The target is a Campylobacteraceae protein containing a transposase IS111A/IS1328/IS1533 N-terminal domain; the sequence used here may cover only one domain of it.

Target sequence: MDEILLKNSIILKKSQSVNLNELFKTRSYSCMLGVDLSSKNVIVFYRDAKSRFISKDALRLEEMSKVVIKQSGRVVKEKLFFYNSEICSKALNLLKQSGWKCFFVM

The binder is a helical minibinder of 90 residues.

Starting sequence: NKEDLIKELEEILKEVAKKFKGEDKEDKEELKTLFRQFKVAVKGSINVKAAEKIVKQLKRVVENIDDASEFIYLLKKLLDFLEKEDKKAQ

Predicted starting complex, target first:
Amino acid sequence: MDEILLKNSIILKKSQSVNLNELFKTRSYSCMLGVDLSSKNVIVFYRDAKSRFISKDALRLEEMSKVVIKQSGRVVKEKLFFYNSEICSKALNLLKQSGWKCFFVM
Amino acid sequence: NKEDLIKELEEILKEVAKKFKGEDKEDKEELKTLFRQFKVAVKGSINVKAAEKIVKQLKRVVENIDDASEFIYLLKKLLDFLEKEDKKAQ
């Protein structure tokens, strides 16, 4: 996770991993809560899956983020999504309209 | 030279950690997080811009410590080196 964040010029002065398996049945998502250098609370999701990311996946990602943010008690200012698959343009637009910053990882 | 950078920074952080008493847990955790990211930033090809930002933030945390002028000086030297490396990469 640190490498992909730093490659995109994202530096966290505080970070903690979130165990999604306690909340959701997922094998492809990693999640982190953090604080950036501007002291903003951020949430980071990384999807490690080869299947094409579609609108159903975007809705699930948003749902997971809402649950994690609520449980954290934080006011999250940045939502970051990293993916390594093909992505449907409709799914990407849904995420951007919901305030996500999306990053393709080679 | 990057091995020397990592060793120098690690020594600075060890000395700083000795000056933090138990009351400064959050600062200690920030130092650990920033140092972990610094090691990633200088692994392989140096990500000079990320390393610069990390060292700037390390310096800000160290500035909150009493009698820290020697550590601040060492961090300034490291930052000057990284800024020169950034110019070479342009």

The site on the target runs from a helix (D2, E3, L6, K7) through a largely hydrophobic loop (S9, I10, I11, L12) into a positively charged strand (K13, K14, S15), with L37 joining from another loop. The binder meets it with helices 2 and 3 and the loop between them. All structures here are computed, and the outcomes are predictions drawn from them, not measurements. Each step makes a swap in the parent sequence, meaning the best binder so far.

## Step 1: Q37->F

Q37->F is predicted to be strongly unfavorable for binding. In the parent, this helix 2 glutamine hydrogen-bonds to the backbone of target L12, which a phenylalanine side chain cannot do. Losing that bond is a plausible cause, although the variant cannot be placed reliably on the target. Q37 stays.

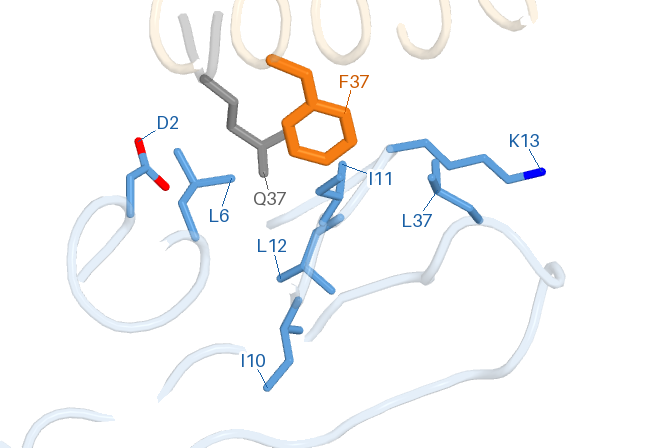
Q37->F is laid onto the parent's pose near target L6, I11 and L12, with the old side chain gray, the new one orange and target residues blue. Here and below, any dashes link polar atoms that lie close in one sampled model; the description keeps to bonds found in a majority of the models.

## Step 2: E30->K

If E30->K is introduced, the predicted verdict is severe impairment. E30, on helix 2, rests against target K13. The variant yields no trustworthy arrangement to inspect, but replacing a negative charge with a positive one beside a lysine probably brings repulsion. The swap is dropped.

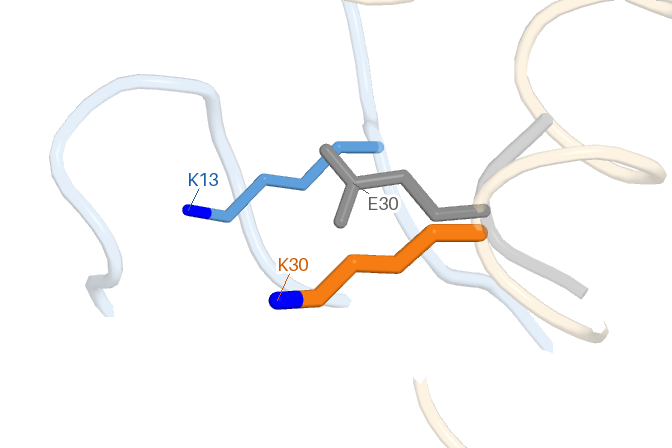
E30->K is shown beside target K13.

## Step 3: K53->R

K53->R is probably a neutral change for predicted binding. On helix 3, both side chains lie against target I11, and arginine adds a hydrogen bond to the backbone of target S9. An extra bond need not bring a net benefit, perhaps because its partners must give up bonds to water. K53 stays.

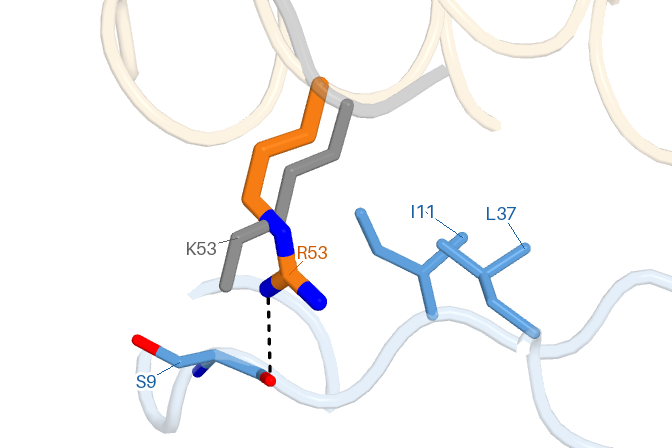
K53->R is shown with target S9, I11 and L37.

## Step 4: E26->K

The E26->K variant loses predicted affinity. E26, on helix 2, forms a salt bridge with target K14, whereas lysine only grazes that residue. The loss of this attraction likely explains the result and suggests that the target's strand prefers an acidic partner here. The parent keeps E26.

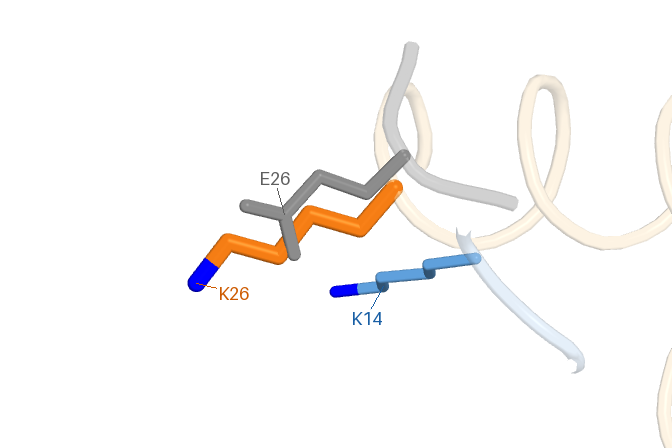
E26->K is shown beside target K14.

## Step 5: Q57->H

Q57->H is computed to be favorable for binding. This helix 3 position leans on target L37 before and after, and the flat histidine ring may fit the leucine better than a flexible amide does.

Elsewhere, binder I46 settles against target E3, L6 and K7, while binder R36 loses its hydrogen bond to target S15. The benefit may therefore come partly from adjustments across the interface. H57 joins the parent sequence.

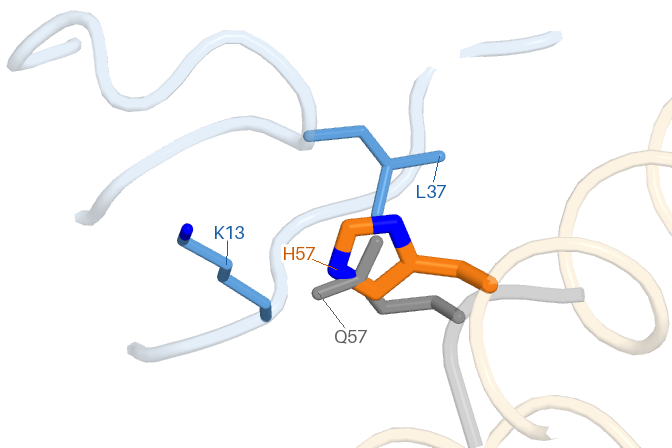
Q57->H is shown with target K13 and L37.

## Step 6: Q37->F

If Q37->F is introduced into the new parent, binding is expected to suffer greatly. Q37 now touches target L6 as well as bonding to the backbone of target L12. Phenylalanine holds no lasting contact, the binder shifts, and its I46 comes away from target E3, L6 and K7. Having H57 does not rescue this swap, and it is discarded again.

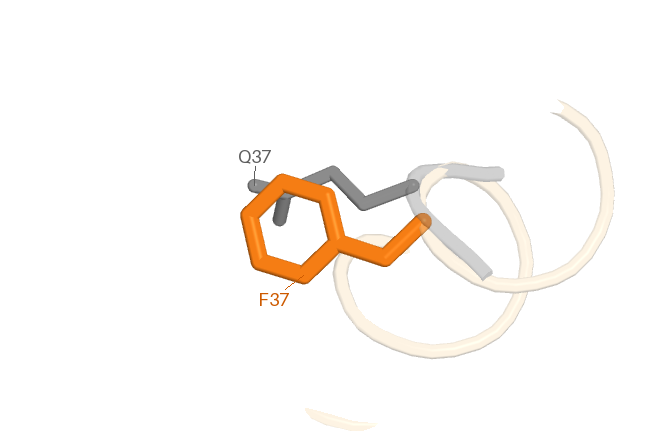
Q37->F is shown with the parent laid onto the new pose, where no target residue is near enough to draw.

## Step 7: Q37->L

Q37->L probably makes a much worse binder, according to the prediction. Glutamine's contacts with target L6 and L12 disappear, and the binder sits differently. Leucine is close to glutamine in size, so bulk alone is unlikely to explain the results here. Both leucine and phenylalanine lack the side-chain amide, which points to the hydrogen bond as the important feature. Q37 stays.

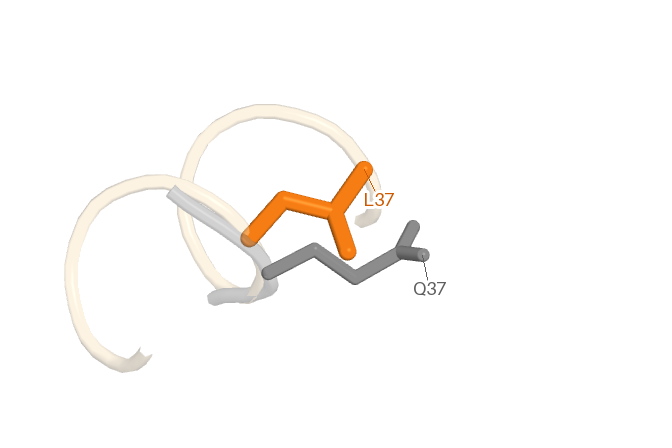
Q37->L is shown with the parent overlaid on the new pose and no target residue within drawing range.

## Step 8: A50->Q

The A50->Q variant suffers a large loss of predicted affinity. A50, on helix 3, only brushes target L6, S9 and I11. With glutamine, the binder adopts another pose and this position has no stable partner. A light contact can mean that a small residue fills a tight space, where a longer one would not fit. The alanine is retained.

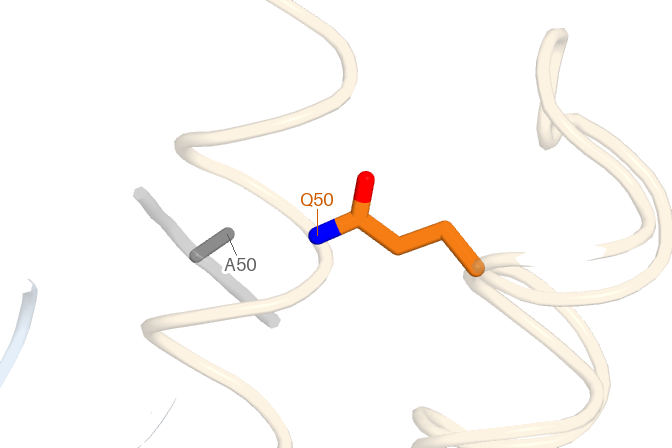
A50->Q is shown with the parent superimposed on the new pose, too far from any target residue for one to be drawn.

## Step 9: D4->E

D4->E has essentially no predicted effect on binding. This helix 1 position makes no persistent contact with the target in either form. The swap preserves the charge and adds only a methylene group outside the interface, so little change is reasonable. The parent keeps D4.

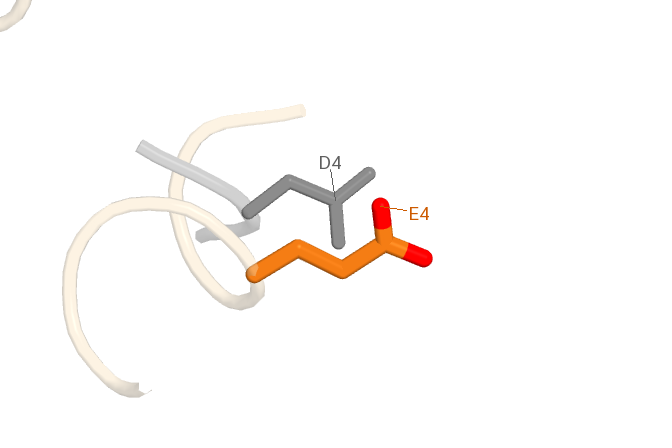
D4->E is shown with no target residue close enough to draw.

## Step 10: I46->E

If I46->E is introduced, the predicted verdict is weaker binding. From the binder's loop, I46 nestles against target E3, L6 and K7. Glutamate maintains none of this, and the pose changes. Its charge is probably ill suited to a patch containing a leucine and another glutamate. I46 stays.

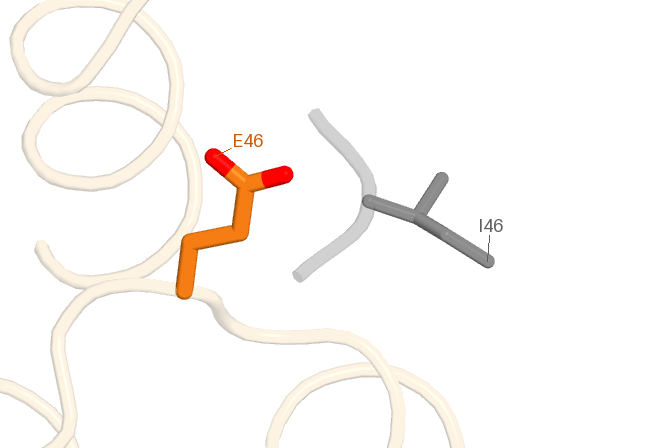
I46->E is shown with the parent laid onto the new pose and no target residue near enough to appear.

## Step 11: V40->M

V40->M is predicted to be roughly neutral. On helix 2, valine and methionine both sit against target D2, E3 and L6, so this spot seems to tolerate a longer hydrophobic side chain. Binder K53 also gains a hydrogen bond to the backbone of target S9, which, as in step 3, comes with no clear benefit. V40 remains.

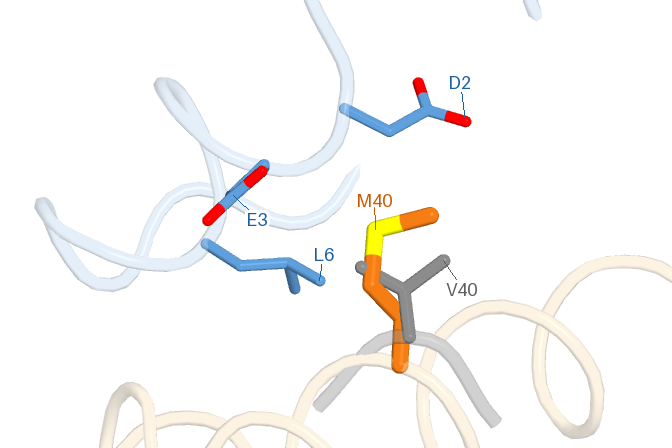
V40->M is shown with target D2, E3 and L6.

## Step 12: A50->F

The A50->F variant loses a great deal of predicted affinity. Where alanine skims target L6, S9 and I11, phenylalanine gives no dependable model of the complex. Since both polar glutamine and hydrophobic phenylalanine fare badly here, size is the likelier problem. The parent keeps A50.

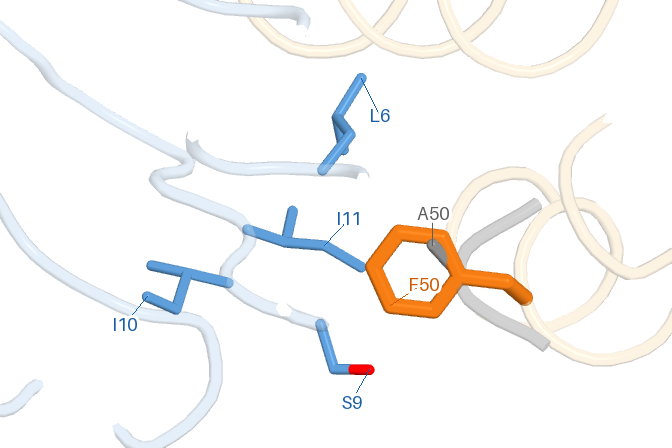
A50->F is shown with target L6, S9, I10 and I11.

## Step 13: I54->V

I54->V is computed to be unfavorable for binding. This helix 3 position meets target I11 with either residue, so the contacts alone do not explain the loss. Valine is one carbon smaller and may fill the space less snugly. The swap is not kept.

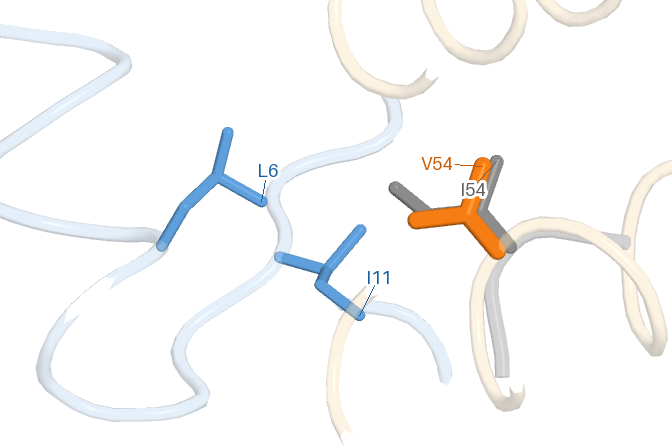
I54->V is shown with target L6 and I11.

## Step 14: E30->R

If E30->R is introduced, binding is expected to weaken. Arginine still lies against target K13, but brings its positive charge close to target K13 and K14. Binder A50 gains contact with target I11, without offsetting the loss. Together with E30->K, this supports repulsion as the explanation. E30 stays.

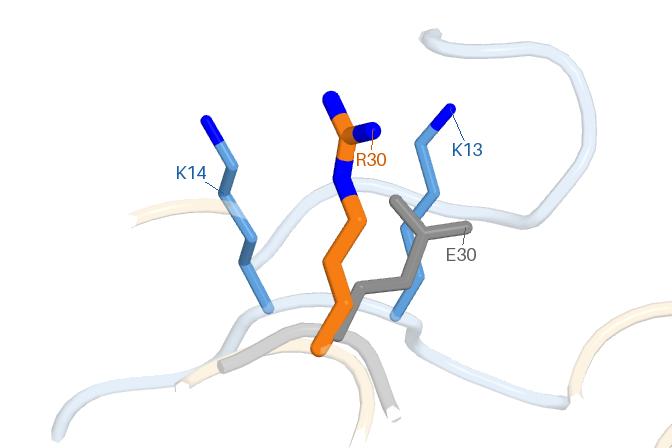
E30->R is shown beside target K13 and K14.

## Step 15: R36->Y

R36->Y is probably neutral for predicted binding. R36, on helix 2, forms a salt bridge with target D2, which tyrosine hardly reaches. That bridge appears to contribute little. Step 4 also removes a salt bridge, but reverses the charge as well, so the cases are not equivalent. With no gain from the swap, R36 remains.

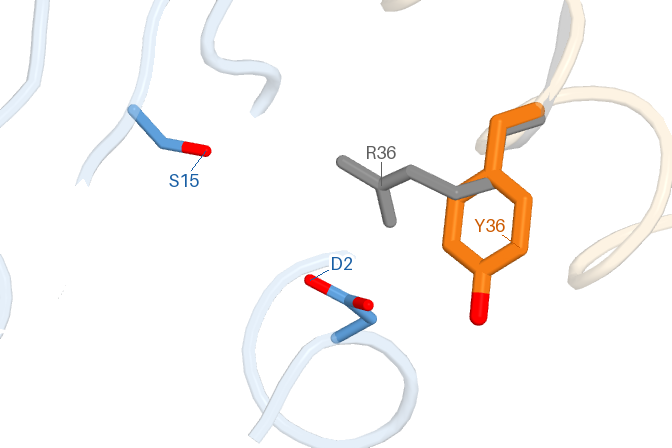
R36->Y is shown with target D2 and S15.

## Step 16: I54->T

The I54->T variant loses predicted affinity. Isoleucine presses against target I11, while the smaller, more polar threonine makes only a glancing contact. Read alongside I54->V, this suggests that the position needs isoleucine's full hydrophobic bulk. I54 is retained.

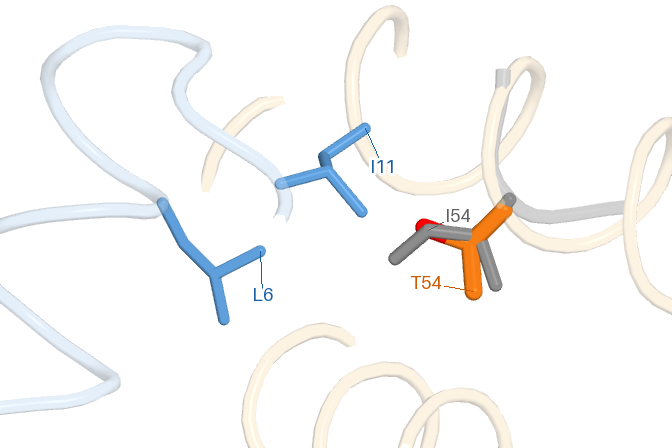
I54->T is shown with target L6 and I11.

## Step 17: T33->L

T33->L is predicted to be favorable for binding. In the current parent, this helix 2 threonine contacts only target K13. Leucine spans target K13 and K14, and binder A50 also closes onto target I11. Lysine has a long hydrocarbon stem beneath its charged tip, and leucine probably covers those stems better than threonine does. L33 is carried forward.

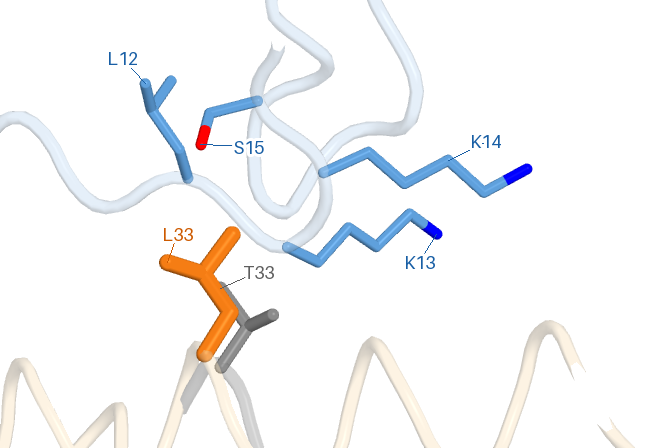
T33->L is shown with target L12, K13, K14 and S15.

## The resulting design and what the target favors

The best design carries T33->L/Q57->H. Its predicted binding is far better than that of the starting design, and its interface is modelled with confidence.

Final sequence: NKEDLIKELEEILKEVAKKFKGEDKEDKEELKLLFRQFKVAVKGSINVKAAEKIVKHLKRVVENIDDASEFIYLLKKLLDFLEKEDKKAQ

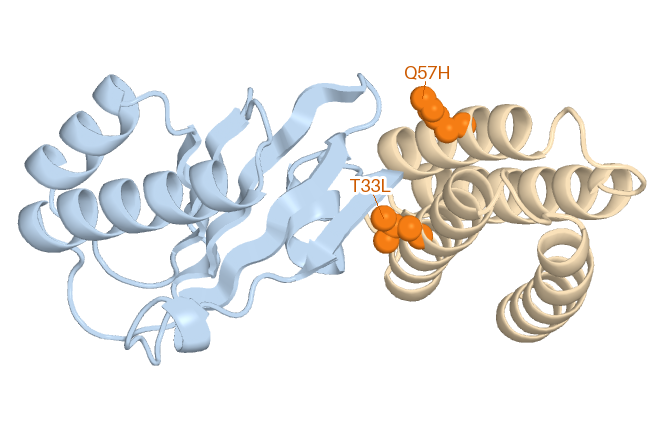
The whole final complex shows the target in pale blue and the binder in pale orange, with the side chains from T33->L/Q57->H as orange spheres.

Along the target's strand, the predictions favor a binder that complements both parts of target K13 and K14: acidic E26 and E30 for their charge, and hydrophobic L33 for their stems. They also favor binder Q37, whose amide bonds to the backbone of target L12.

Across the rest of the site, they favor hydrophobic I46 against the target's helix, small A50 and full-sized I54 against target I11, and H57 against target L37. Binder positions 36, 40 and 53 tolerate the alternatives tried. Binder L34 touches target K13, and binder N47 hydrogen-bonds to target S9 and the backbone of target L6, but their preferences are untested.

The changes to avoid in the binder, by these predictions, are positive charge at 26 or 30, a hydrophobic replacement at 37, negative charge at 46, added bulk at 50 and a smaller side chain at 54.